# Designing an antibody Fv against an XRE-family HTH domain

The target is the XRE-family HTH domain of a DNA-binding transcriptional regulator from Flavobacteriaceae.

Target sequence: MRMQYNRIKSVLEEKEISQKKLSDLMGVSVVTINYWCNQKSQPSIRTLFEISKILEVTPDQLINNKIG

Starting Fv: VH: QVQLVQSGAEVKKPGASVKVSCKASGYTDDHYQIHWVRQAPGQGLEWIGKIEILDGYTHFNQKFEDRATLTVDRSTSTVYMELSSLRSEDTAVYYCAKSDFSAMDYWGQGTTVTVSS VL: DIQMTQSPSSLSASVGDRVTITCRTSGNIKGLLAWYQQKPGKAPKLLIYNADSLEDAVPSRFSGSGSGTDYTLTISSLQPEDFATYYCQHRFGPLWTFGGGTKVEIK

Predicted structure:
Amino acid sequence: MRMQYNRIKSVLEEKEISQKKLSDLMGVSVVTINYWCNQKSQPSIRTLFEISKILEVTPDQLINNKIG
Amino acid sequence: QVQLVQSGAEVKKPGASVKVSCKASGYTDDHYQIHWVRQAPGQGLEWIGKIEILDGYTHFNQKFEDRATLTVDRSTSTVYMELSSLRSEDTAVYYCAKSDFSAMDYWGQGTTVTVSS
Amino acid sequence: DIQMTQSPSSLSASVGDRVTITCRTSGNIKGLLAWYQQKPGKAPKLLIYNADSLEDAVPSRFSGSGSGTDYTLTISSLQPEDFATYYCQHRFGPLWTFGGGTKVEIK
């Protein structure tokens, strides 16, 4: 796994929230959550903002600023 | 240019089933949901349910859970909504809508289903 | 099972008026609320997502606000093309629910 565009997995770990719990909170398949966490796909910017509200972080905390 | 094109109008008798298709074009991946929303004449919008294209994950409004079925044919990018045991109150325009998991930003043209004896 | 009340059910207004439509929920939905516009014979059109974010190509006279249980759609200066029915919609958890709608008519 080379490219980490979003920080969703890291933030879930920091908040001690499971991928299944995020799936339940969003009403989104746990397969889709896992895809985001493993960078197999990315949420839209709109959805990233929703995730930030649910996880009580700012949207910038969900973005990896060090991608070159 | 996302487009959702629905199948044509249907006239059904009570007790029958209807199957409405929704064909998506202009997408580059399968990471979206298709929602179904209906509107009876002179009434508001009513959410029926949704399906995720990636894995077929579904969720329904409880009102429809035992009569509605959503399926996807990923090879044709087509979602099907089937509603069984039709009643006159199921007469409505049925819309499909694409969602990026957060909002329904693209809508089909609607399919009129009329249930009459 | 979050209930949603949209008000008013209808209103009459003149071109240039400021119009306000409200949506209240029985529980905190954390700003996960959208607003749609629907004209007769047409599919709904997304206006506002996440309570206050304007969808692309939607005129700036539309704005959304609110938090918790109270949400508002405002049209700052009503235009002829704005006569339509407006719906709020929440999507907290797996359920998507529409408000009852507000019909905006020309006075």
């Amino acid at each position: 796994m080379r490219m980490q565009y979003n920080r969703i997995k890291s933030v879930l770990e920091e908040k001690e929230i499971s991928q299944k719990k995020l799936s339940d909170l969003m009403g989104v398949s746990v397969v889709t959550i896992n895809y985001w966490c493993n960078q197999k796909s990315q949420p839209s910017i709109r959805t990233l903002f929703e995730i930030s509200k649910i996880l009580e972080v700012t949207p910038d905390q969900l973005i990896n600023n060090k991608i070159g | 240019q996302v487009q959702l094109v629905q199948s044509g109008a249907e006239v059904k008798k009570p007790g029958a089933s209807v199957k409405v298709s929704c064909k998506a074009s202009g997408y580059t991946d399968d990471h979206y949901q298709i929602h179904w929303v209906r509107q009876a004449p002179g009434q508001g919008l009513e959410w029926i349910g949704k399906i995720e294209i990636l894995d077929g994950y579904t969720h329904f409004n409880q009102k429809f859970e035992d009569r509605a079925t959503l399926t996807v044919d990923r090879s044709t990018s087509t979602v099907y909504m089937e509603l069984s045991s039709l009643r006159s109150e199921d007469t409505a325009v049925y819309y499909c809508a694409k969602s990026d998991f957060s909002a329904m930003d693209y809508w089909g043209q609607g399919t009129t289903v009329t249930v009459s004896s | 099972d979050i209930q949603m009340t949209q008000s008013p059910s209808s209103l009459s207004a003149s071109v240039g008026d400021r119009v306000t439509i409200t949506c209240r929920t029985s529980g905190n939905i954390k700003g996960l609320l959208a607003w749609y516009q629907q004209k007769p014979g047409k599919a709904p059109k997304l206006l506002i997502y996440n309570a206050d974010s304007l969808e692309d190509a939607v005129p700036s006279r539309f704005s959304g606000s609110g938090s918790g249980t109270d949400y508002t759609l405002t049209i700052s200066s009503l235009q002829p093309e704005d006569f339509a029915t407006y719906y709020c919609q929440h999507r907290f958890g797996p359920l998507w629910t529409f408000g009852g709608g507000t019909k905006v008519e020309i006075k």

All structures and binding effects described here were computed, not measured.

## The heavy-chain loops and their neighbours

The first design carried H:H31Q in CDR-H1 (H: and L: mark the binder's sequentially numbered heavy and light chains; target residues have no prefix). The histidine had rested against Y35 and S41. Once this edit was introduced, the Fv became a tighter predicted binder, and the edit was kept. Glutamine gave up Y35 but hydrogen-bonded to S41, suggesting that a flexible amide suits this polar spot. Nearby, H:Q33 gained a bond to the G27 backbone.

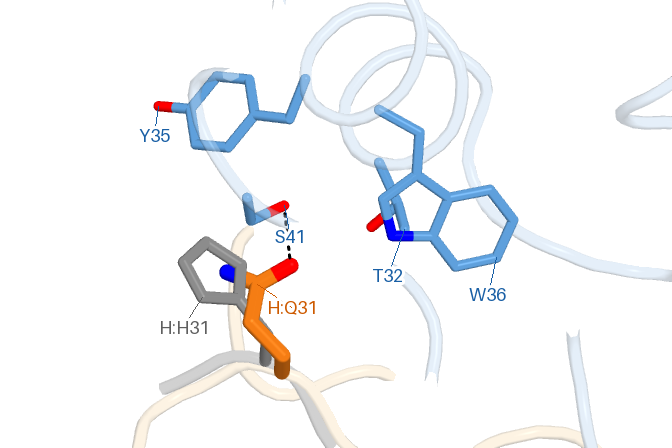
H:H31Q beside Y35 and S41, with the old side chain gray, the new one orange and target residues blue. Dashes in these pictures mark polar contacts in a single prediction; the text follows the consensus of the predictions, so the two can differ.

Next came H:Q33F, H:Y57K, H:S102L and H:A103Y. H:Q33 had bonded to G27, H:Y57 had covered G27–S29, H:S102 had bonded to T47 and E50, and H:A103 had touched R46. These edits were expected to weaken the complex greatly and were dropped. The binder could not be placed reliably, though replacing hydrogen-bonding groups with hydrophobic bulk may have contributed.

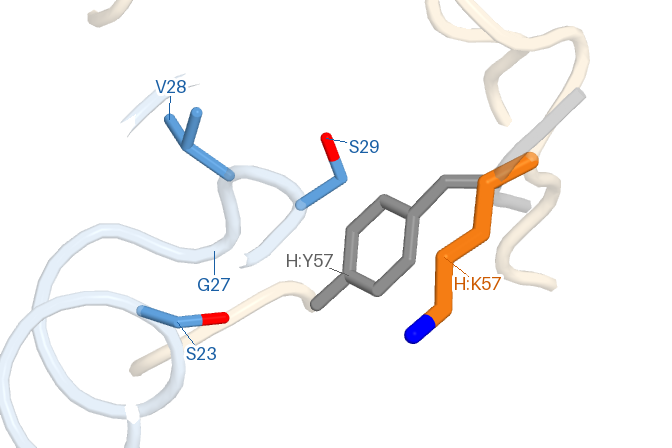
H:Y57K near G27, V28 and S29.

H:F101Y added a hydroxyl to the CDR-H3 ring lying against V28, T32 and W36. By the model's reckoning, this variant was weaker than the best design so far, so phenylalanine stayed. Tyrosine kept the same neighbours, but this largely hydrophobic patch probably accommodates a polar group poorly.

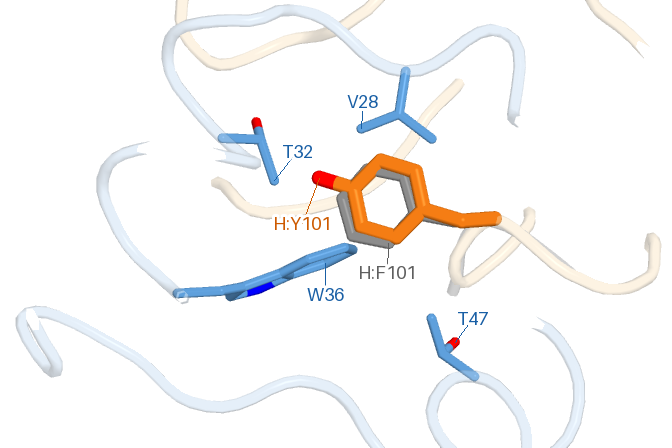
H:F101Y among V28, T32, W36 and T47.

H:E52D and H:F101L were combined with L:N50R and L:G93Y. Beside H:F101's patch, H:E52 had bonded to S29 and T32; L:N50 had bonded to the R46 backbone, and L:G93 had grazed D24–G27. Bearing these substitutions, the Fv was predicted to bind far less strongly, and none was kept. Leucine traded T32 for T47, arginine met F49 and E50, and tyrosine met L25. Aspartate lost the glutamate's bonds, probably for lack of reach.

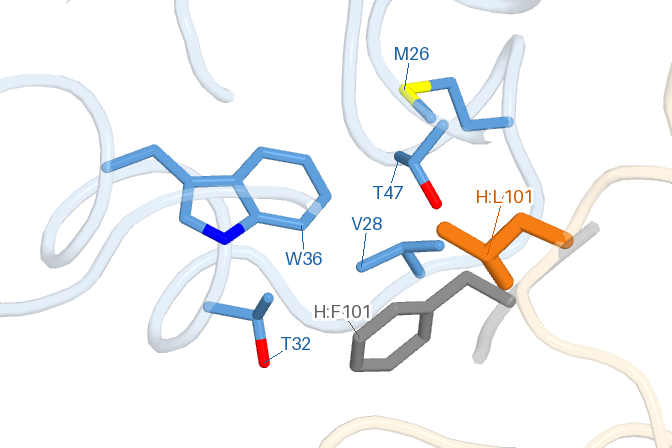
H:F101L with V28, T32, W36 and T47.

## Around target R46 and E50

H:S102T added a methyl to the CDR-H3 serine that touched R46 and bonded to T47 and E50. With it introduced, the modelled binder was neither tighter nor weaker, and serine was retained. Threonine made the same contacts, presumably because it preserved the hydroxyl.

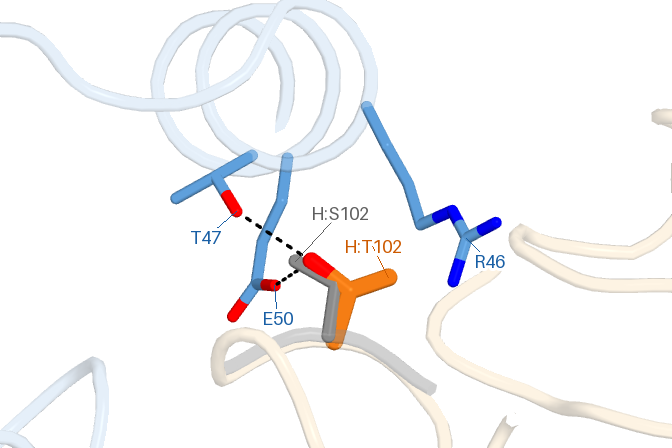
H:S102T beside R46, T47 and E50.

H:D105E, L:N50D and L:G93P altered, respectively, a salt-bridge partner of R46, a residue bonded to its backbone, and the glycine skirting D24–G27. The set was expected to weaken the complex substantially and was discarded. Glutamate kept the bridge, L:D50 bonded through its backbone to K53 instead, and proline made no lasting contact. H:S102 also lost its T47 bond, but no single edit could be blamed.

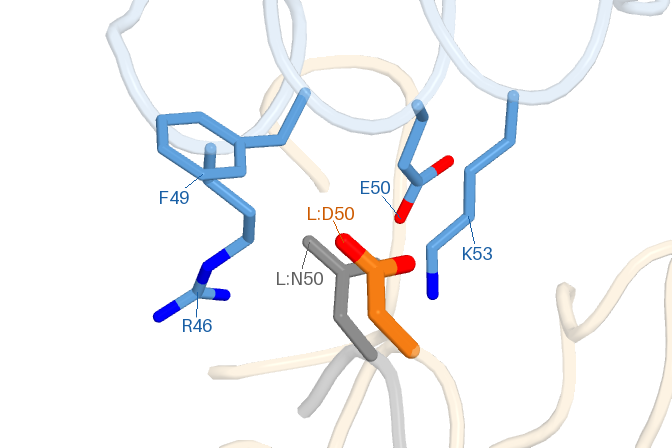
L:N50D near R46, F49, E50 and K53.

H:F101K, H:S102A and L:Y49R replaced the ring against W36, the hydroxyl bonded to T47 and E50, and a framework tyrosine lying on R46. The model judged this variant much weaker than the best design so far, and it was set aside. No dependable structure emerged. Positive charges facing both a hydrophobic patch and R46 were plausible liabilities.

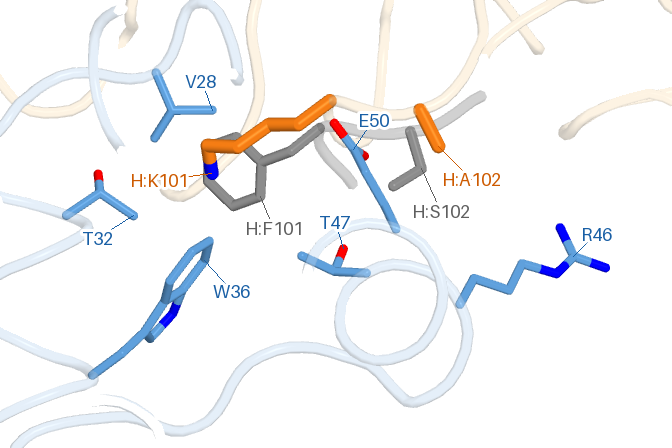
H:F101K and H:S102A with V28, W36, T47 and E50.

## The G27–W36 surface and the light-chain flank

H:E52R, H:Y57E, H:F101I and L:G93Y changed the CDR-H2 residues holding G27–S29 and T32, the ring on V28 and W36, and the glycine near L25. Carrying them, the Fv had far lower predicted affinity, and they were dropped. Its placement was uncertain; reversing the charge of H:E52, a hydrogen-bond acceptor, was one possible cause.

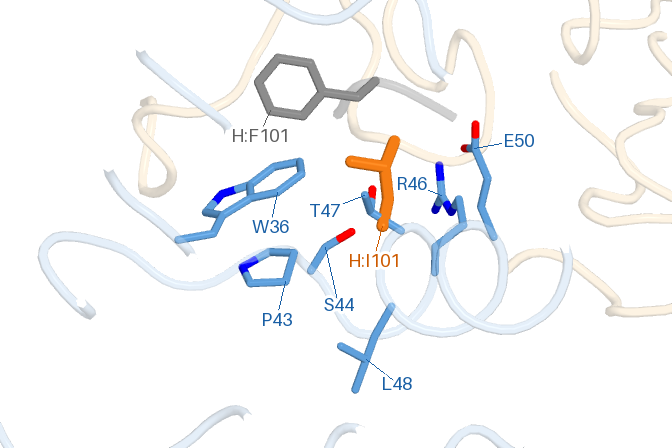
H:F101I laid onto the earlier design's pose, near W36, S44, R46 and T47.

H:F101Y returned with H:A103W and L:L32I. The original residues had touched the V28/T32/W36 patch, R46, and E50 and I54, respectively. Once these edits were made, predicted binding weakened, and none was retained. Each replacement kept its predecessor's partners, but H:Q33 lost its G27 bond and H:S102 its T47 bond. Since H:F101Y had been unfavorable alone, it may account for the result.

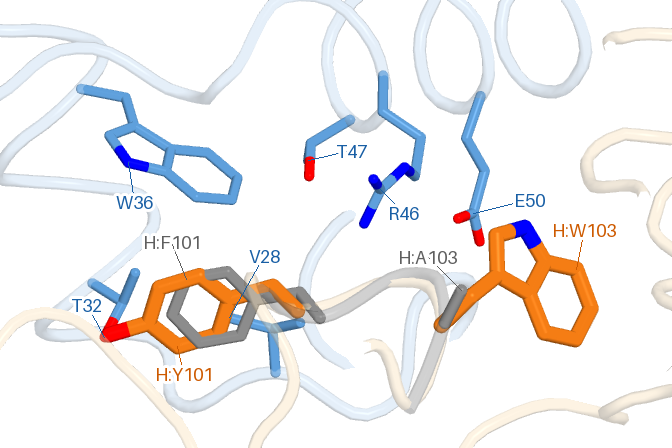
H:F101Y and H:A103W with V28, T32, W36 and R46.

Another design joined H:F101Y to H:Q33I, H:L54V and L:P94I. H:Q33 and L:P94 had contacted G27, while H:L54 had leaned on V31 and Y35. This combination was expected to weaken the complex sharply and was discarded. H:Y101 and L:I94 kept the earlier contacts, but H:I33 could not supply the side-chain hydrogen bond, and valine only brushed T32 and Y35. Those losses probably added to the tyrosine's cost.

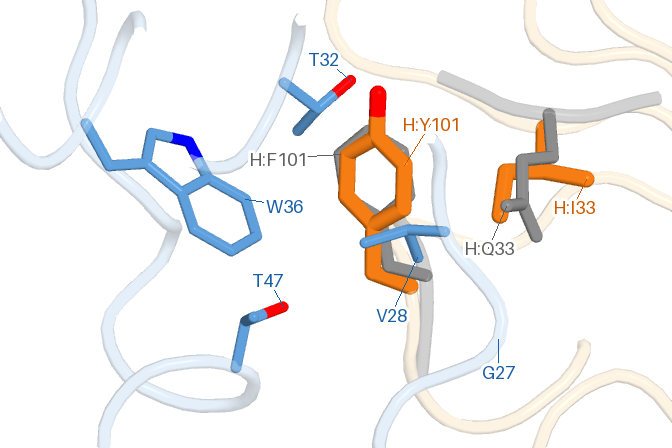
H:F101Y and H:Q33I near G27, V28, T32 and W36.

The reversion H:Q31H came with H:K50Q, L:K30W and L:G93T. H:Q31 had bonded to S41, H:K50 to the G27 backbone, and L:K30 had paired with E56; L:G93 lay near L25. By the model's estimate, the variant fell far below the best design so far and was dropped. Histidine bonded to T32 and S41, while threonine found no steady partner. Neither lysine's interaction survived, which may have compounded the reversal of the first edit.

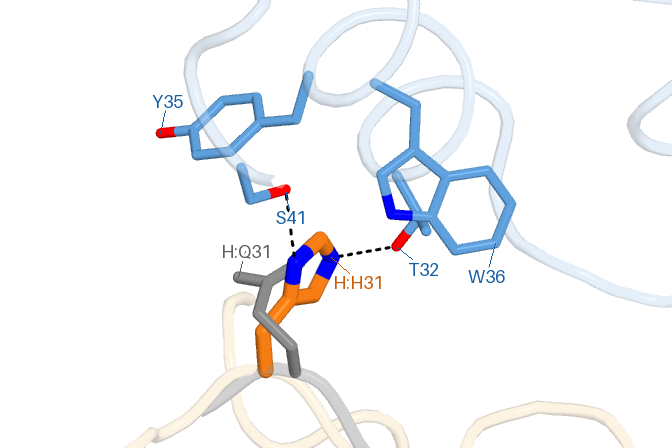
H:Q31H beside T32, Y35 and S41.

H:E52D, H:D55N and L:Y49F were all conservative edits. Both acids had bonded to S29, H:E52 also to T32, and L:Y49 had lain against R46. With these substitutions, computed binding was much weaker, and they were not kept. No reliable pose was available to explain why, although the S29 region may be sensitive to the acids' reach and charge.

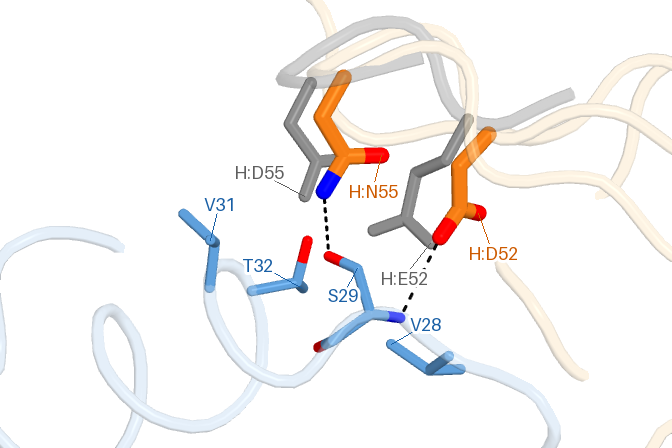
H:E52D and H:D55N around S29, V31 and T32.

H:Y57N, H:F101S and L:Y49P removed the aromatic rings covering G27–S29, the W36 patch and R46. Once they were introduced, the Fv became a far weaker binder in the model, so the rings stayed. Proline still touched R46, but asparagine had no persistent contact and serine only skimmed R46, T47 and E50. Lost aromatic packing was a likely cause.

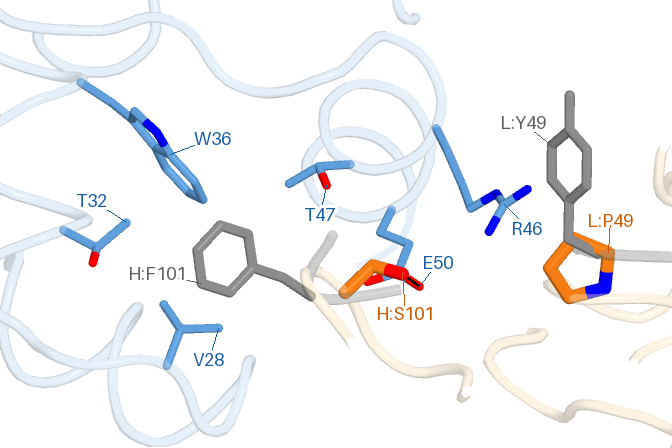
H:F101S and L:Y49P with V28, W36 and R46.

H:L54F and H:F101M, at residues touching V31/Y35 and V28/T32/W36, accompanied L:N50D and L:G93T, at residues by the R46 backbone and L25. Together they were expected to weaken the complex greatly and were dropped. Both heavy-chain replacements kept their partners, L:D50 exchanged R46 for a backbone bond to K53, and threonine made no stable contact. These modest shifts did not explain so large a decline.

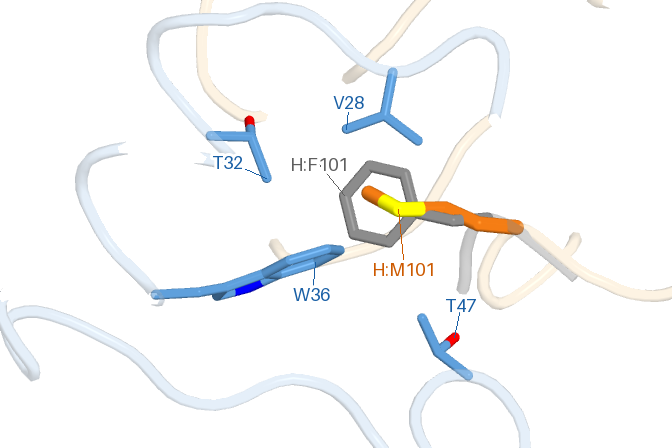
H:F101M among V28, T32, W36 and T47.

## CDR-H2, CDR-H3 and CDR-L3

H:K50H, H:D100I, H:F101R and L:R91P followed. H:K50 had bonded to G27, H:D100 had bonded to S44 and T47 and formed a salt bridge with R46, H:F101 had covered W36, and L:R91 had paired with E50. The model rated this variant far weaker than the best design so far, and it was discarded. Its pose was unresolved, but arginine at the hydrophobic patch and a loop-constraining proline were possible causes.

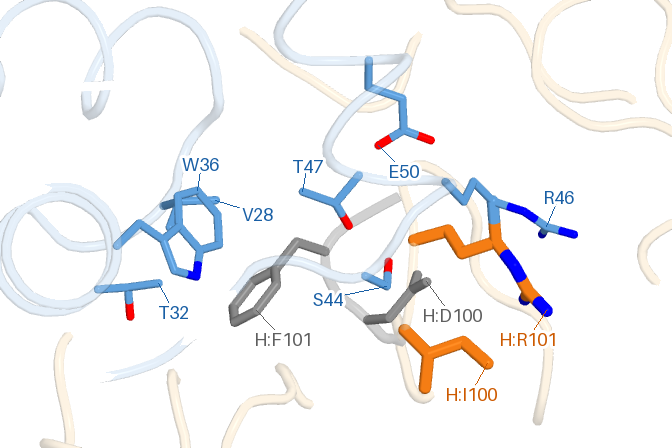
H:F101R and H:D100I near W36, S44, R46 and T47.

H:Y57S, H:H59W and H:D100E changed the ring over G27–S29, a CDR-H2 histidine without steady contacts, and the aspartate engaging S44, R46 and T47. Bearing these edits, the Fv was predicted to bind more strongly and became the best design so far. Tryptophan settled on V28 and S29, apparently taking over from the tyrosine, while serine only grazed S29. H:E100 kept just its backbone bond to T47, and H:S102 lost its bonds to T47 and E50, whereas H:Q31 gained bonds to W36 and the Q42 backbone. No edit's share was isolated.

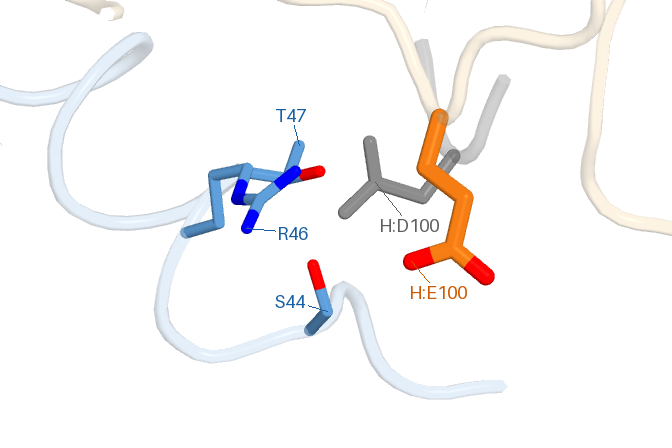
H:D100E beside S44, R46 and T47.

Onto that design went H:L54M, H:T58K, L:R91G and L:W96V. H:L54 had touched T32 and Y35, L:R91 had engaged M26 and E50, and the others had no steady target contact. Once these edits were in place, predicted binding tightened, and all were carried forward. Methionine added V31, glycine gave up the E50 salt bridge, and H:K58 and L:V96 remained without lasting contacts. H:F101 gained T47 and a backbone bond to E50, perhaps because smaller CDR-L3 side chains let CDR-H3 settle closer.

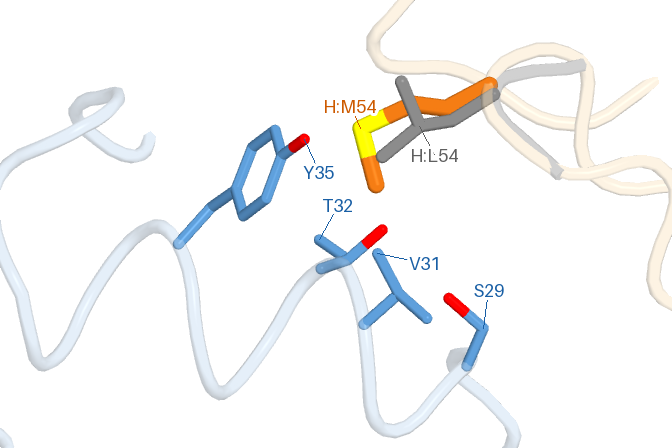
H:L54M with S29, V31, T32 and Y35.

H:S57Q, H:W59Y and H:F101M then replaced the serine near S29, the tryptophan spanning G27–S29, and the ring against V28, W36 and T47. They were expected to weaken the complex greatly and were dropped. Glutamine still only brushed S29, tyrosine retained only G27, and methionine shifted to M26 and E50. Losing aromatic cover on V28 and W36 was a plausible reason.

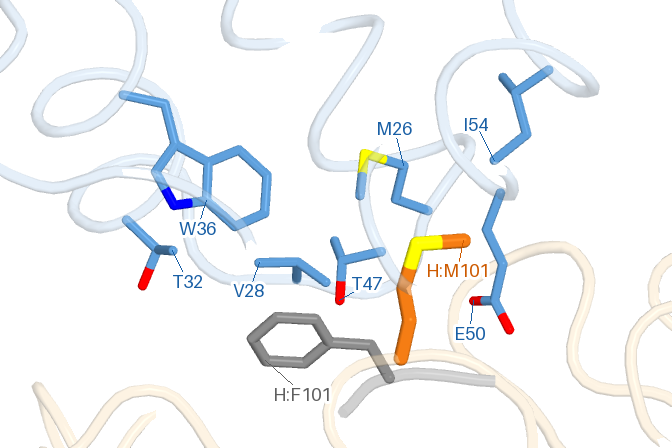
H:F101M with M26, V28, W36 and E50.

## The whole interface

The best design overall carried H:H31Q, H:L54M, H:Y57S, H:T58K, H:H59W, H:D100E, L:R91G and L:W96V. It was predicted to bind far better than the starting Fv, with a confidently modelled interface.

Final Fv: VH: QVQLVQSGAEVKKPGASVKVSCKASGYTDDQYQIHWVRQAPGQGLEWIGKIEIMDGSKWFNQKFEDRATLTVDRSTSTVYMELSSLRSEDTAVYYCAKSEFSAMDYWGQGTTVTVSS VL: DIQMTQSPSSLSASVGDRVTITCRTSGNIKGLLAWYQQKPGKAPKLLIYNADSLEDAVPSRFSGSGSGTDYTLTISSLQPEDFATYYCQHGFGPLVTFGGGTKVEIK

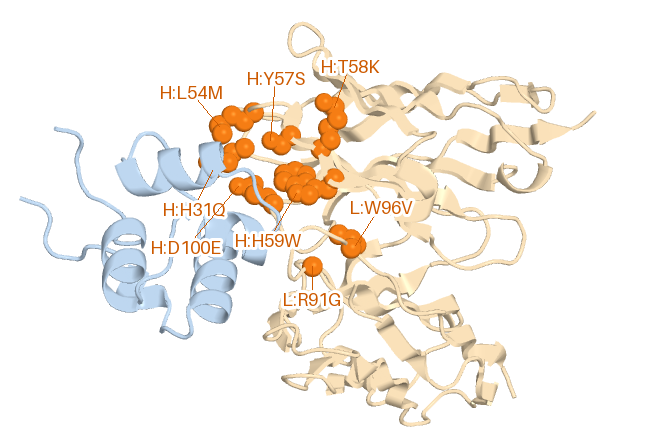
The whole final complex, with the target pale blue, the binder pale orange and side chains that differ from the start as orange spheres.

The predictions favor a hydrophobic centre, with H:F101 against V28 and W36, flanked by a large aromatic over G27–S29 (H:W59) and a flexible nonpolar side chain along V31, T32 and Y35 (H:M54). Around it they favor hydrogen-bonding groups: H:Q31 at W36, S41 and Q42, H:Q33 and H:K50 at the G27 backbone, H:E52 and H:D55 at S29, and a small hydroxyl residue at H:102 near E50.

On the other flank, the favored design met R46 with the acids H:D105 and L:E55 and the ring of L:Y49. It paired L:K30 with E56, covered I54 with L:L32 and L:F92, and bonded the backbone of L:G93 to that of L25. The salt bridges from H:D100 and L:R91 were dispensable in the combinations that were kept.

Single edits support only glutamine over histidine at H:31, phenylalanine over tyrosine at H:101, and either serine or threonine at H:102; the rest is inferred from combinations and modelled contacts. Within that limit, the predictions argue against replacing H:F101, shortening H:E52 or reversing its charge, enlarging L:G93, or leaving G27–S29 without hydrogen-bond partners and aromatic cover.